The starting design is a 77-residue minibinder against P53 and DNA damage-regulated protein 1. Its second strand pairs with a target strand, its first two helices cover the target's sheet, and its first strand lies along a target helix. All structures and binding outcomes here are computed rather than measured.

Target sequence: MTLNVEQQKLISHLEQIEEVGELVLAKQEQCVQCDKSRQHTREALRALFKLQNTSKHWIMLSNQFFCVPHDNLKQALEDDLKVYNNEIEKNRKEIKEDIKLLNELEGTTCLKGFDLISLSKADTDVF

Starting binder: SESLSPEDMAAIPPEEVAELFAEVTAVAQKYEAEGDEEKGRKKVAELTEKFLKENGIDLTVEVFRIKKGMMLFIEKN

Folding the sequences together gives this model.
């Protein structure tokens, strides 16, 4: 069965709406994961605050153990908090922009042209 | 002090560290999915302390999973 041009435009438009919606959901999930990391980092800093600054600590990263001096670990975690804060703010801005685009796509579409034919014409709300 | 030197850490075979990391990651994810992260942290700490002890390292630790692929082990007094 061959789709006509108007049917092809509608399908392409709905695919674009779905694609933008998927981007929003992905960025929302990234924000959730980043916020969890930020919260766990704050908890680790609180634990470090209770200890003497001569302590050494361990990081498991890339399937290796690293021993890190207390002050170096503290500084690295504080720097990570700044990164998490910036990434969350960036993602929130992008989510707002994507949602605005999604609303525009839903509101300024072939679907509006389709509605002019079917719903509000001189006529009744027949659906 | 009782703290380890970097040279002692280099003696641990990388394959064994990778096995521990996979195991503790799976445990942490399981308990997170069940809504009991505190129990997960305790189990991860227990597994890690056992692993370290088998490699000649006697530490008691508190565990923080910061992000994917990174865990911190903070020595308890």
């Amino acid at each position: 069965m061959t789709l006509n041009v108007e049917q092809q435009k509608l399908i392409s438009h709905l695919e674009q709406i779905e694609e933008v919606g998927e981007l929003v959901l992905a960025k929302q999930e990234q924000c959730v994961q980043c916020d969890k990391s930020r919260q766990h980092t704050r908890e680790a800093l609180r634990a470090l605050f209770k200890l003497q600054n001569t302590s050494k600590h361990w990081i498991m990263l890339s399937n290796q153990f690293f021993c890190v001096p207390h002050d170096n670990l503290k500084q690295a975690l504080e720097d990570d908090l700044k990164v998490y804060n910036n990434e969350i703010e960036k993602n929130r801005k992008e989510i707002k922009e994507d949602i605005k685009l999604l609303n525009e796509l839903e509101g300024t579409t072939c679907l509006k042209g389709f509605d002019l034919i079917s719903l509000s014409k001189a006529d009744t709300d027949v659906f | 002090s009782e703290s380890l030197s970097p040279e002692d850490m280099a003696a641990i075979p990388p394959e064994e560290v990778a096995e521990l990391f996979a195991e503790v990651t799976a445990v942490a994810q399981k308990y997170e999915a069940e809504g009991d992260e505190e129990k997960g942290r305790k189990k991860v700490a227990e597994l890690t302390e056992k692993f370290l002890k088998e490699n000649g390292i006697d530490l008691t630790v508190e565990v923080f999973r910061i992000k994917k692929g990174m865990m911190l082990f903070i020595e308890k007094n």

Binder Met71 and Phe73 make backbone hydrogen bonds with target Met60 and Trp58, which join target Phe65 in a hydrophobic patch. On the target helix, binder Phe64 rests against Glu43, Ala44 and Ala47. Each mutant is built on the reference, meaning the best design so far, and compared with it. All changes are in the binder.

Is this binder improved by Leu52→Tyr?

Prediction: It appears not; binding worsens. Both side chains reach target Phe65 from the third helix. The larger, more polar tyrosine may fit less comfortably, though the contacts show no clear cause.

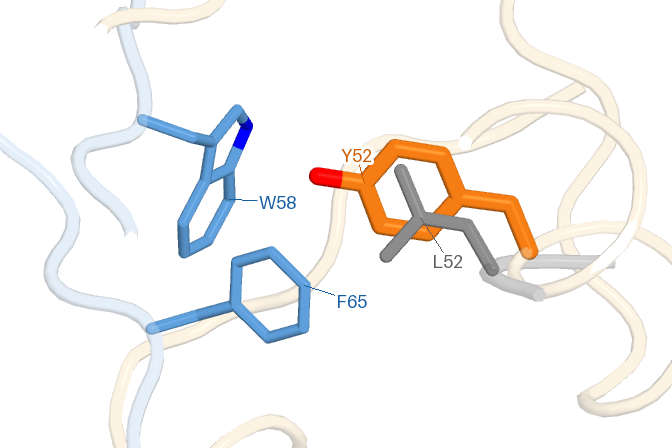
Leu52→Tyr beside target Trp58 and Phe65, with the old side chain gray, the new one orange and target residues blue. In every panel, a dashed line is a polar contact in that particular model; some don't hold up in repeat predictions, and the text doesn't count them.

Is Leu20→Trp harmful or helpful to the complex?

Prediction: Neither; it is roughly neutral. Like leucine, tryptophan on the second helix lies against target Met60 and Phe65. The extra bulk seems to add little where the patch is already covered.

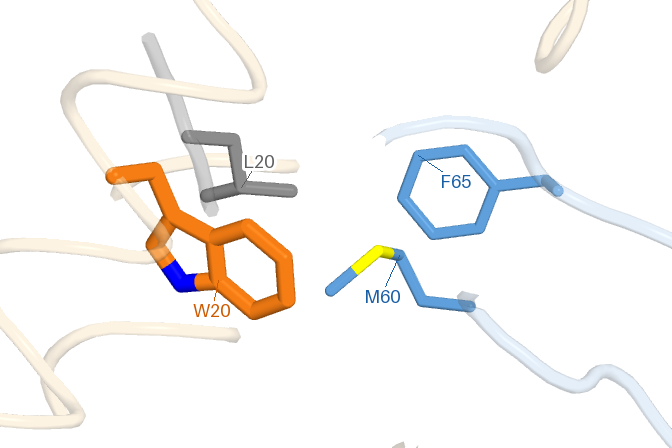
Leu20→Trp beside target Met60 and Phe65.

Would the Phe64→Glu + Met71→Val mutant outcompete the reference?

Prediction: No, plausibly it would lose badly. No reliable bound arrangement emerges. Glutamate puts a negative charge where a ring met the target's alanines and acidic Glu43, while valine shortens a side chain on the pairing strand. Either change could be responsible.

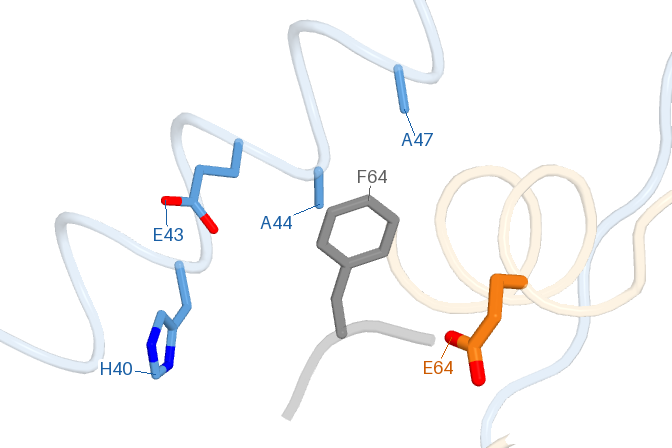
Phe64→Glu laid onto the earlier pose, with target His40, Glu43, Ala44 and Ala47.

Is binding preserved, improved or reduced following Arg65→Phe?

Prediction: Improved, and this mutant becomes the reference. On the first strand, a backbone hydrogen bond to target His40 gives way to packing against it, which plausibly suits an aromatic ring. Nearby, binder Lys67 gains a salt bridge with target Asp80.

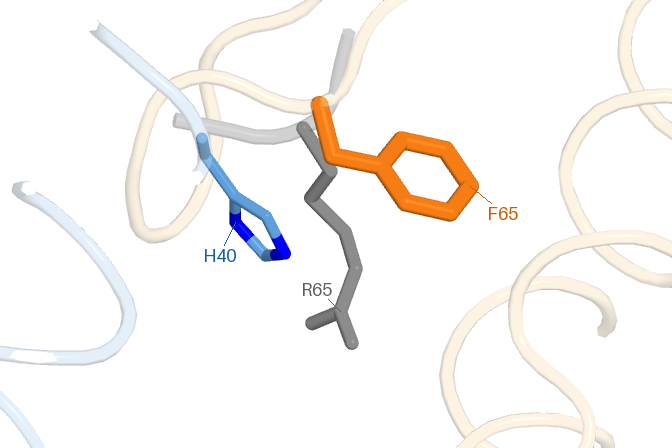
Arg65→Phe beside target His40.

Is the binder improved by Phe65→Lys + Leu72→Pro?

Prediction: It appears not; binding worsens sharply. The binder can no longer be placed with confidence. Lysine removes the ring from target His40, and proline replaces a leucine that touched target Ile59. Lacking an amide hydrogen, proline may disrupt the second strand, but its effect is not isolated.

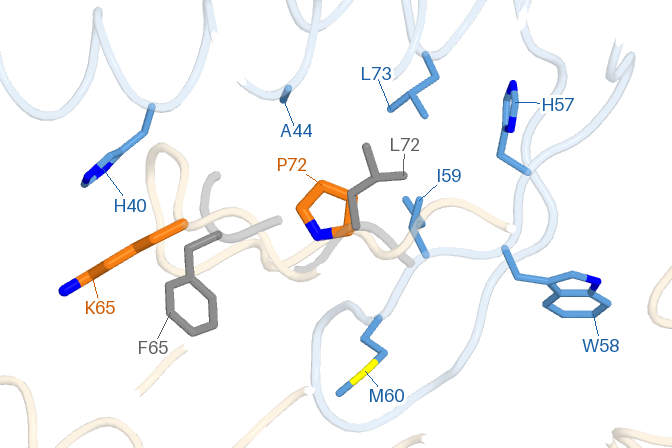
Phe65→Lys + Leu72→Pro among target residues including His40, Trp58, Ile59 and Met60.

Is Pro6→Asp + Ile66→Tyr harmful or helpful?

Prediction: Neither; the pair is about neutral. In the first helix, aspartate keeps proline's contact with target Trp58 and trades Cys67 for a salt bridge with Lys56. In the loop, where isoleucine only grazed the target, tyrosine meets Leu77 and hydrogen-bonds to Asp80. Losses elsewhere, including binder Leu4's hold on Trp58, may offset these gains.

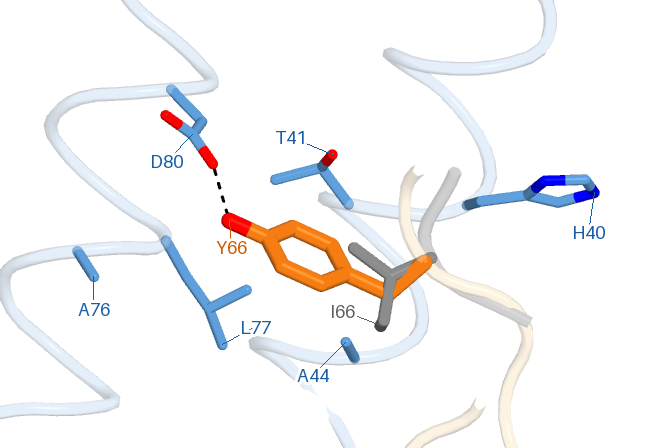
Ile66→Tyr with target residues including His40, Leu77 and Asp80.

Would the Phe65→Leu mutant outcompete the reference?

Prediction: Plausibly not; they look evenly matched. Packing against target His40 is replaced by a backbone hydrogen bond like the one arginine made. Since leucine nonetheless matches phenylalanine, hydrophobic character may matter more than a ring.

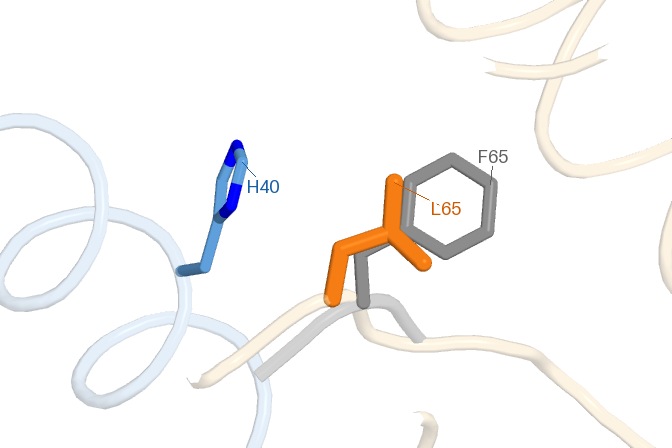
Phe65→Leu beside target His40.

Is binding preserved, improved or reduced following Phe21→Ala?

Prediction: Improved, so the change is carried forward. This second-helix position keeps target Asn63 and exchanges Met60 for target Phe65. Binder Val24 takes up Met60, while binder Thr25 and Gly69 gain hydrogen bonds to target Asn63 and Ser62, respectively. The smaller side chain may let the helix settle more snugly.

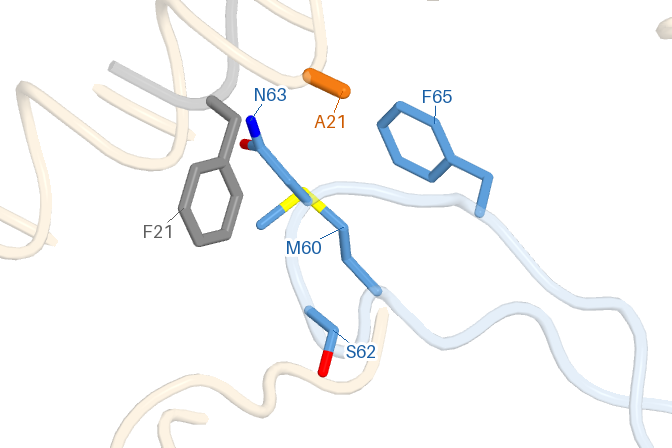
Phe21→Ala with target Met60, Ser62, Asn63 and Phe65.

Is the binder improved by Phe65→Trp?

Prediction: It appears not; little changes. Phenylalanine only brushes target His40 in this reference. Tryptophan makes fuller contact without evident benefit, suggesting that either hydrophobic ring suffices.

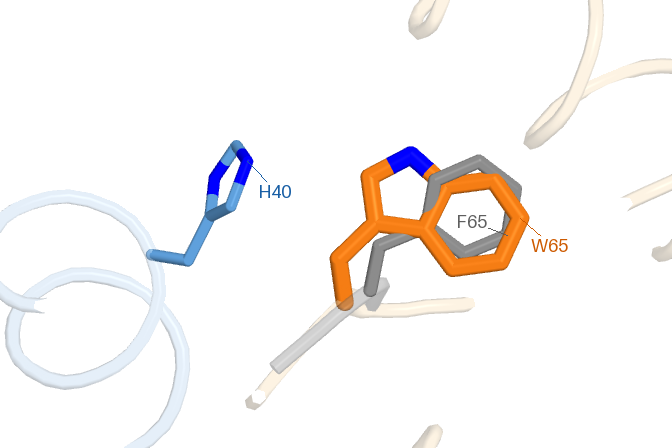
Phe65→Trp beside target His40.

Is Phe65→Asn harmful or helpful?

Prediction: Harmful. Asparagine also sits against target His40, so that contact alone cannot explain the preference here. Binder Gly69 loses its backbone bond with target Ser62. Asparagine and arginine both trail phenylalanine while leucine and tryptophan match it, which suggests that polarity is the drawback.

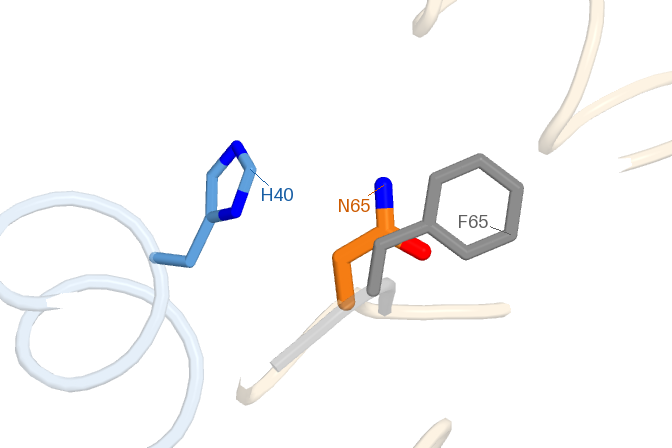
Phe65→Asn beside target His40.

Would the Phe73→His mutant outcompete the reference?

Prediction: Plausibly not; they look about level. Phenylalanine pairs its backbone with target Trp58 and nestles among target Trp58, Ile59 and Phe65. With the more polar histidine, the binder shifts and this position meets target Leu51 instead. The binder seems to have another, comparably good way to sit.

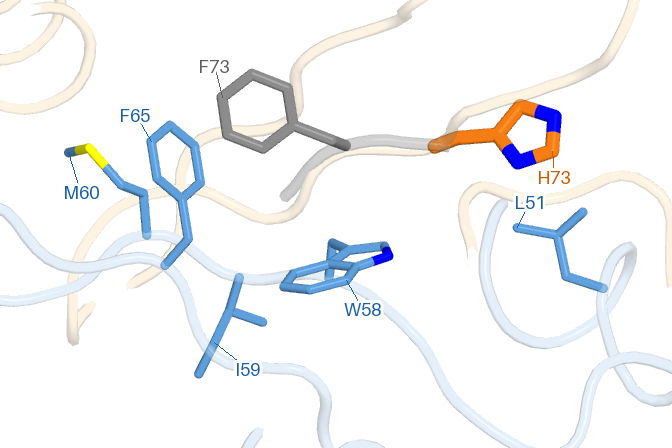
Phe73→His with target Leu51, Trp58, Ile59, Met60 and Phe65.

Is binding preserved, improved or reduced following Glu2→Gln?

Prediction: Preserved. Neither residue makes lasting contact with the target from the amino-terminal loop, so the charge probably matters little.

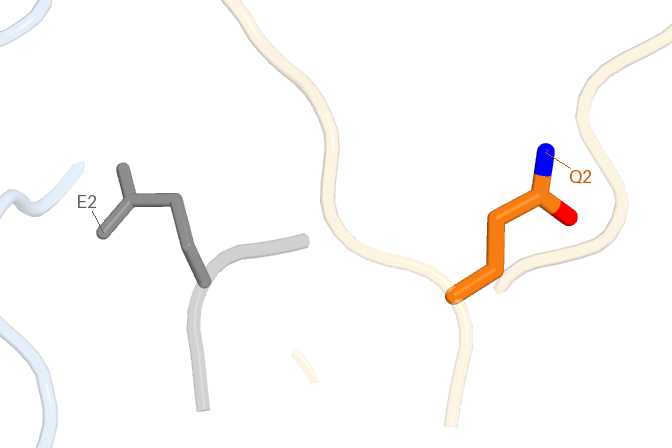
Glu2→Gln, with the old binder laid onto the new pose and no target residue close enough to draw.

Is the binder improved by Phe73→Tyr?

Prediction: It appears not; binding stays much the same. Tyrosine retains the backbone pairing and the packing with target Trp58 and Phe65, though it lets go of Ile59. The added hydroxyl finds no evident partner.

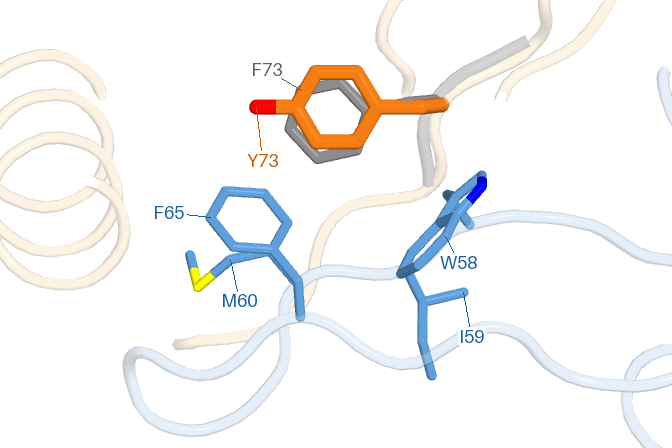
Phe73→Tyr with target Trp58, Ile59, Met60 and Phe65.

Is Val24→Phe harmful or helpful?

Prediction: Neither; it is roughly neutral. From the second helix, the ring keeps valine's contact with target Met60 and extends to target Phe65. As at position 20, more hydrophobic bulk seems tolerated but unrewarded.

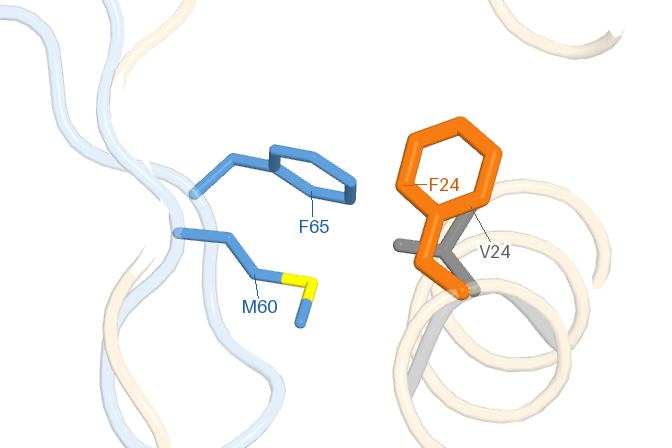
Val24→Phe beside target Met60 and Phe65.

Would the Glu37→Asn + Phe73→Gly mutant outcompete the reference?

Prediction: Yes, plausibly it would, and it becomes the reference. In the third helix, glutamate's salt bridge with target Lys36 and hydrogen bond to His40 give way to asparagine resting on His40. Glycine gives up position 73's pairing and packing on the target sheet and only skims Leu51.

The binder shifts, its Arg41 gaining a salt bridge with target Glu43, and its Phe64 and Phe65 settling against target Ala44 and His40. Removing the ring may permit this new seating, as the shift with histidine suggests, but neither change can be credited alone.

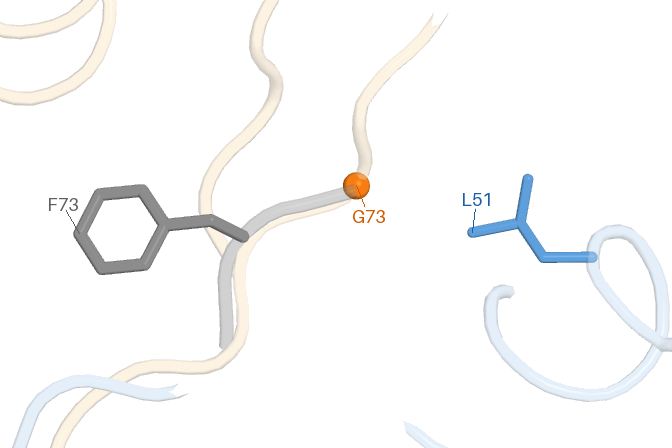
Phe73→Gly near target Leu51, with the old binder laid onto the new pose.

Is binding preserved, improved or reduced following Ala21→Phe + Phe65→Arg?

Prediction: Greatly reduced. The binder moves, and position 21 leaves target Asn63 and Phe65 for Met60, Leu61 and Ser62. Arginine keeps target His40 and adds Thr41 and a salt bridge with Asp80, apparently without compensating. Both changes undo earlier gains, and their shares of the loss cannot be separated.

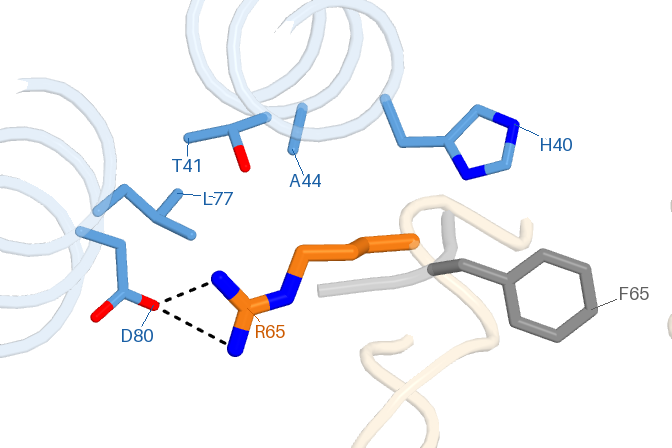
Phe65→Arg with target residues including His40, Thr41 and Asp80.

Is the binder improved by Phe64→Leu?

Prediction: It appears not; binding is far worse. Phenylalanine covers target Ala44 and Ala47, whereas leucine meets Ala47 and Leu51 in a shifted complex. Binder Leu20 and Ala21 also lose target Phe65. A broad ring over the small alanines may anchor the whole arrangement.

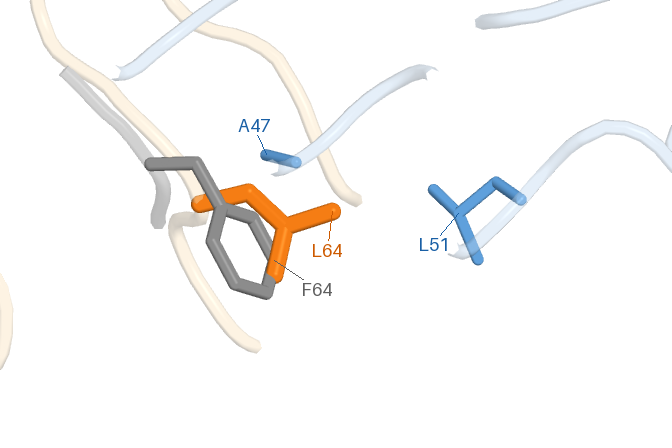
Phe64→Leu near target Ala47 and Leu51, with the old binder laid onto the new pose.

Is Ala22→Gly harmful or helpful?

Prediction: Neither; it is about neutral. Both residues only graze target Asn63 from the second helix, so the methyl group probably contributes little.

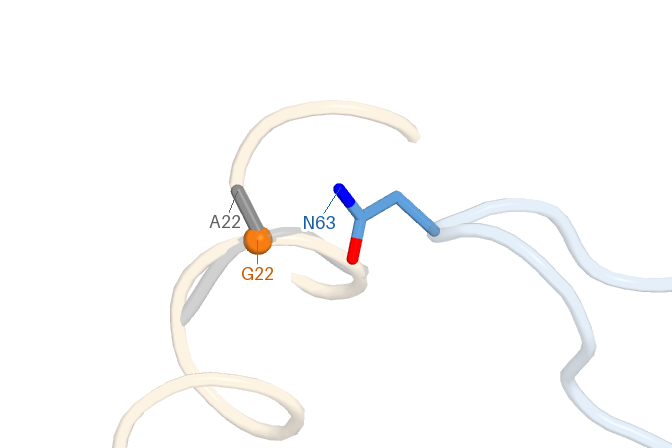
Ala22→Gly beside target Asn63.

The best design overall carries Phe21→Ala + Glu37→Asn + Arg65→Phe + Phe73→Gly. It is predicted to bind far better than the start, with a confidently modelled interface.

Final binder: SESLSPEDMAAIPPEEVAELAAEVTAVAQKYEAEGDNEKGRKKVAELTEKFLKENGIDLTVEVFFIKKGMMLGIEKN

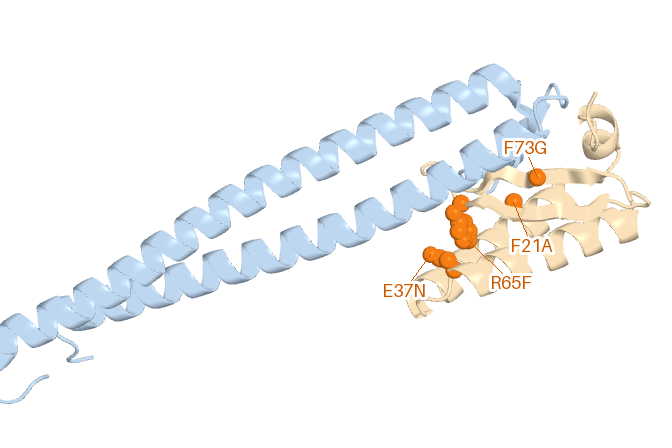
The final complex, with the target pale blue, the binder pale orange and side chains that differ from the start as orange spheres.

Along the target helix, the predictions favor phenylalanine at binder position 64, over target Ala44 and Ala47, and a sizeable hydrophobic residue at 65, beside target His40. Over the target sheet, they favor a small residue at 21, with Leu20 and Val24 sufficient to cover target Phe65 and Met60, and Thr25 hydrogen-bonding to target Asn63.

They also favor Asn37 and Gly73 taken together. In that arrangement, binder Met70 and Leu72 supply the backbone pairing with target Met60 and Trp58, and binder Met71 fills the hydrophobic space among target Ala44, Leu48, Ile59 and Leu73.

The predictions argue against leucine at 64, arginine or asparagine at 65, phenylalanine at 21 and tyrosine at 52. Glutamate at 64 and proline at 72 are suspect too, though each appears only alongside another change. Extra bulk at 20 or 24 brings no expected gain in binding.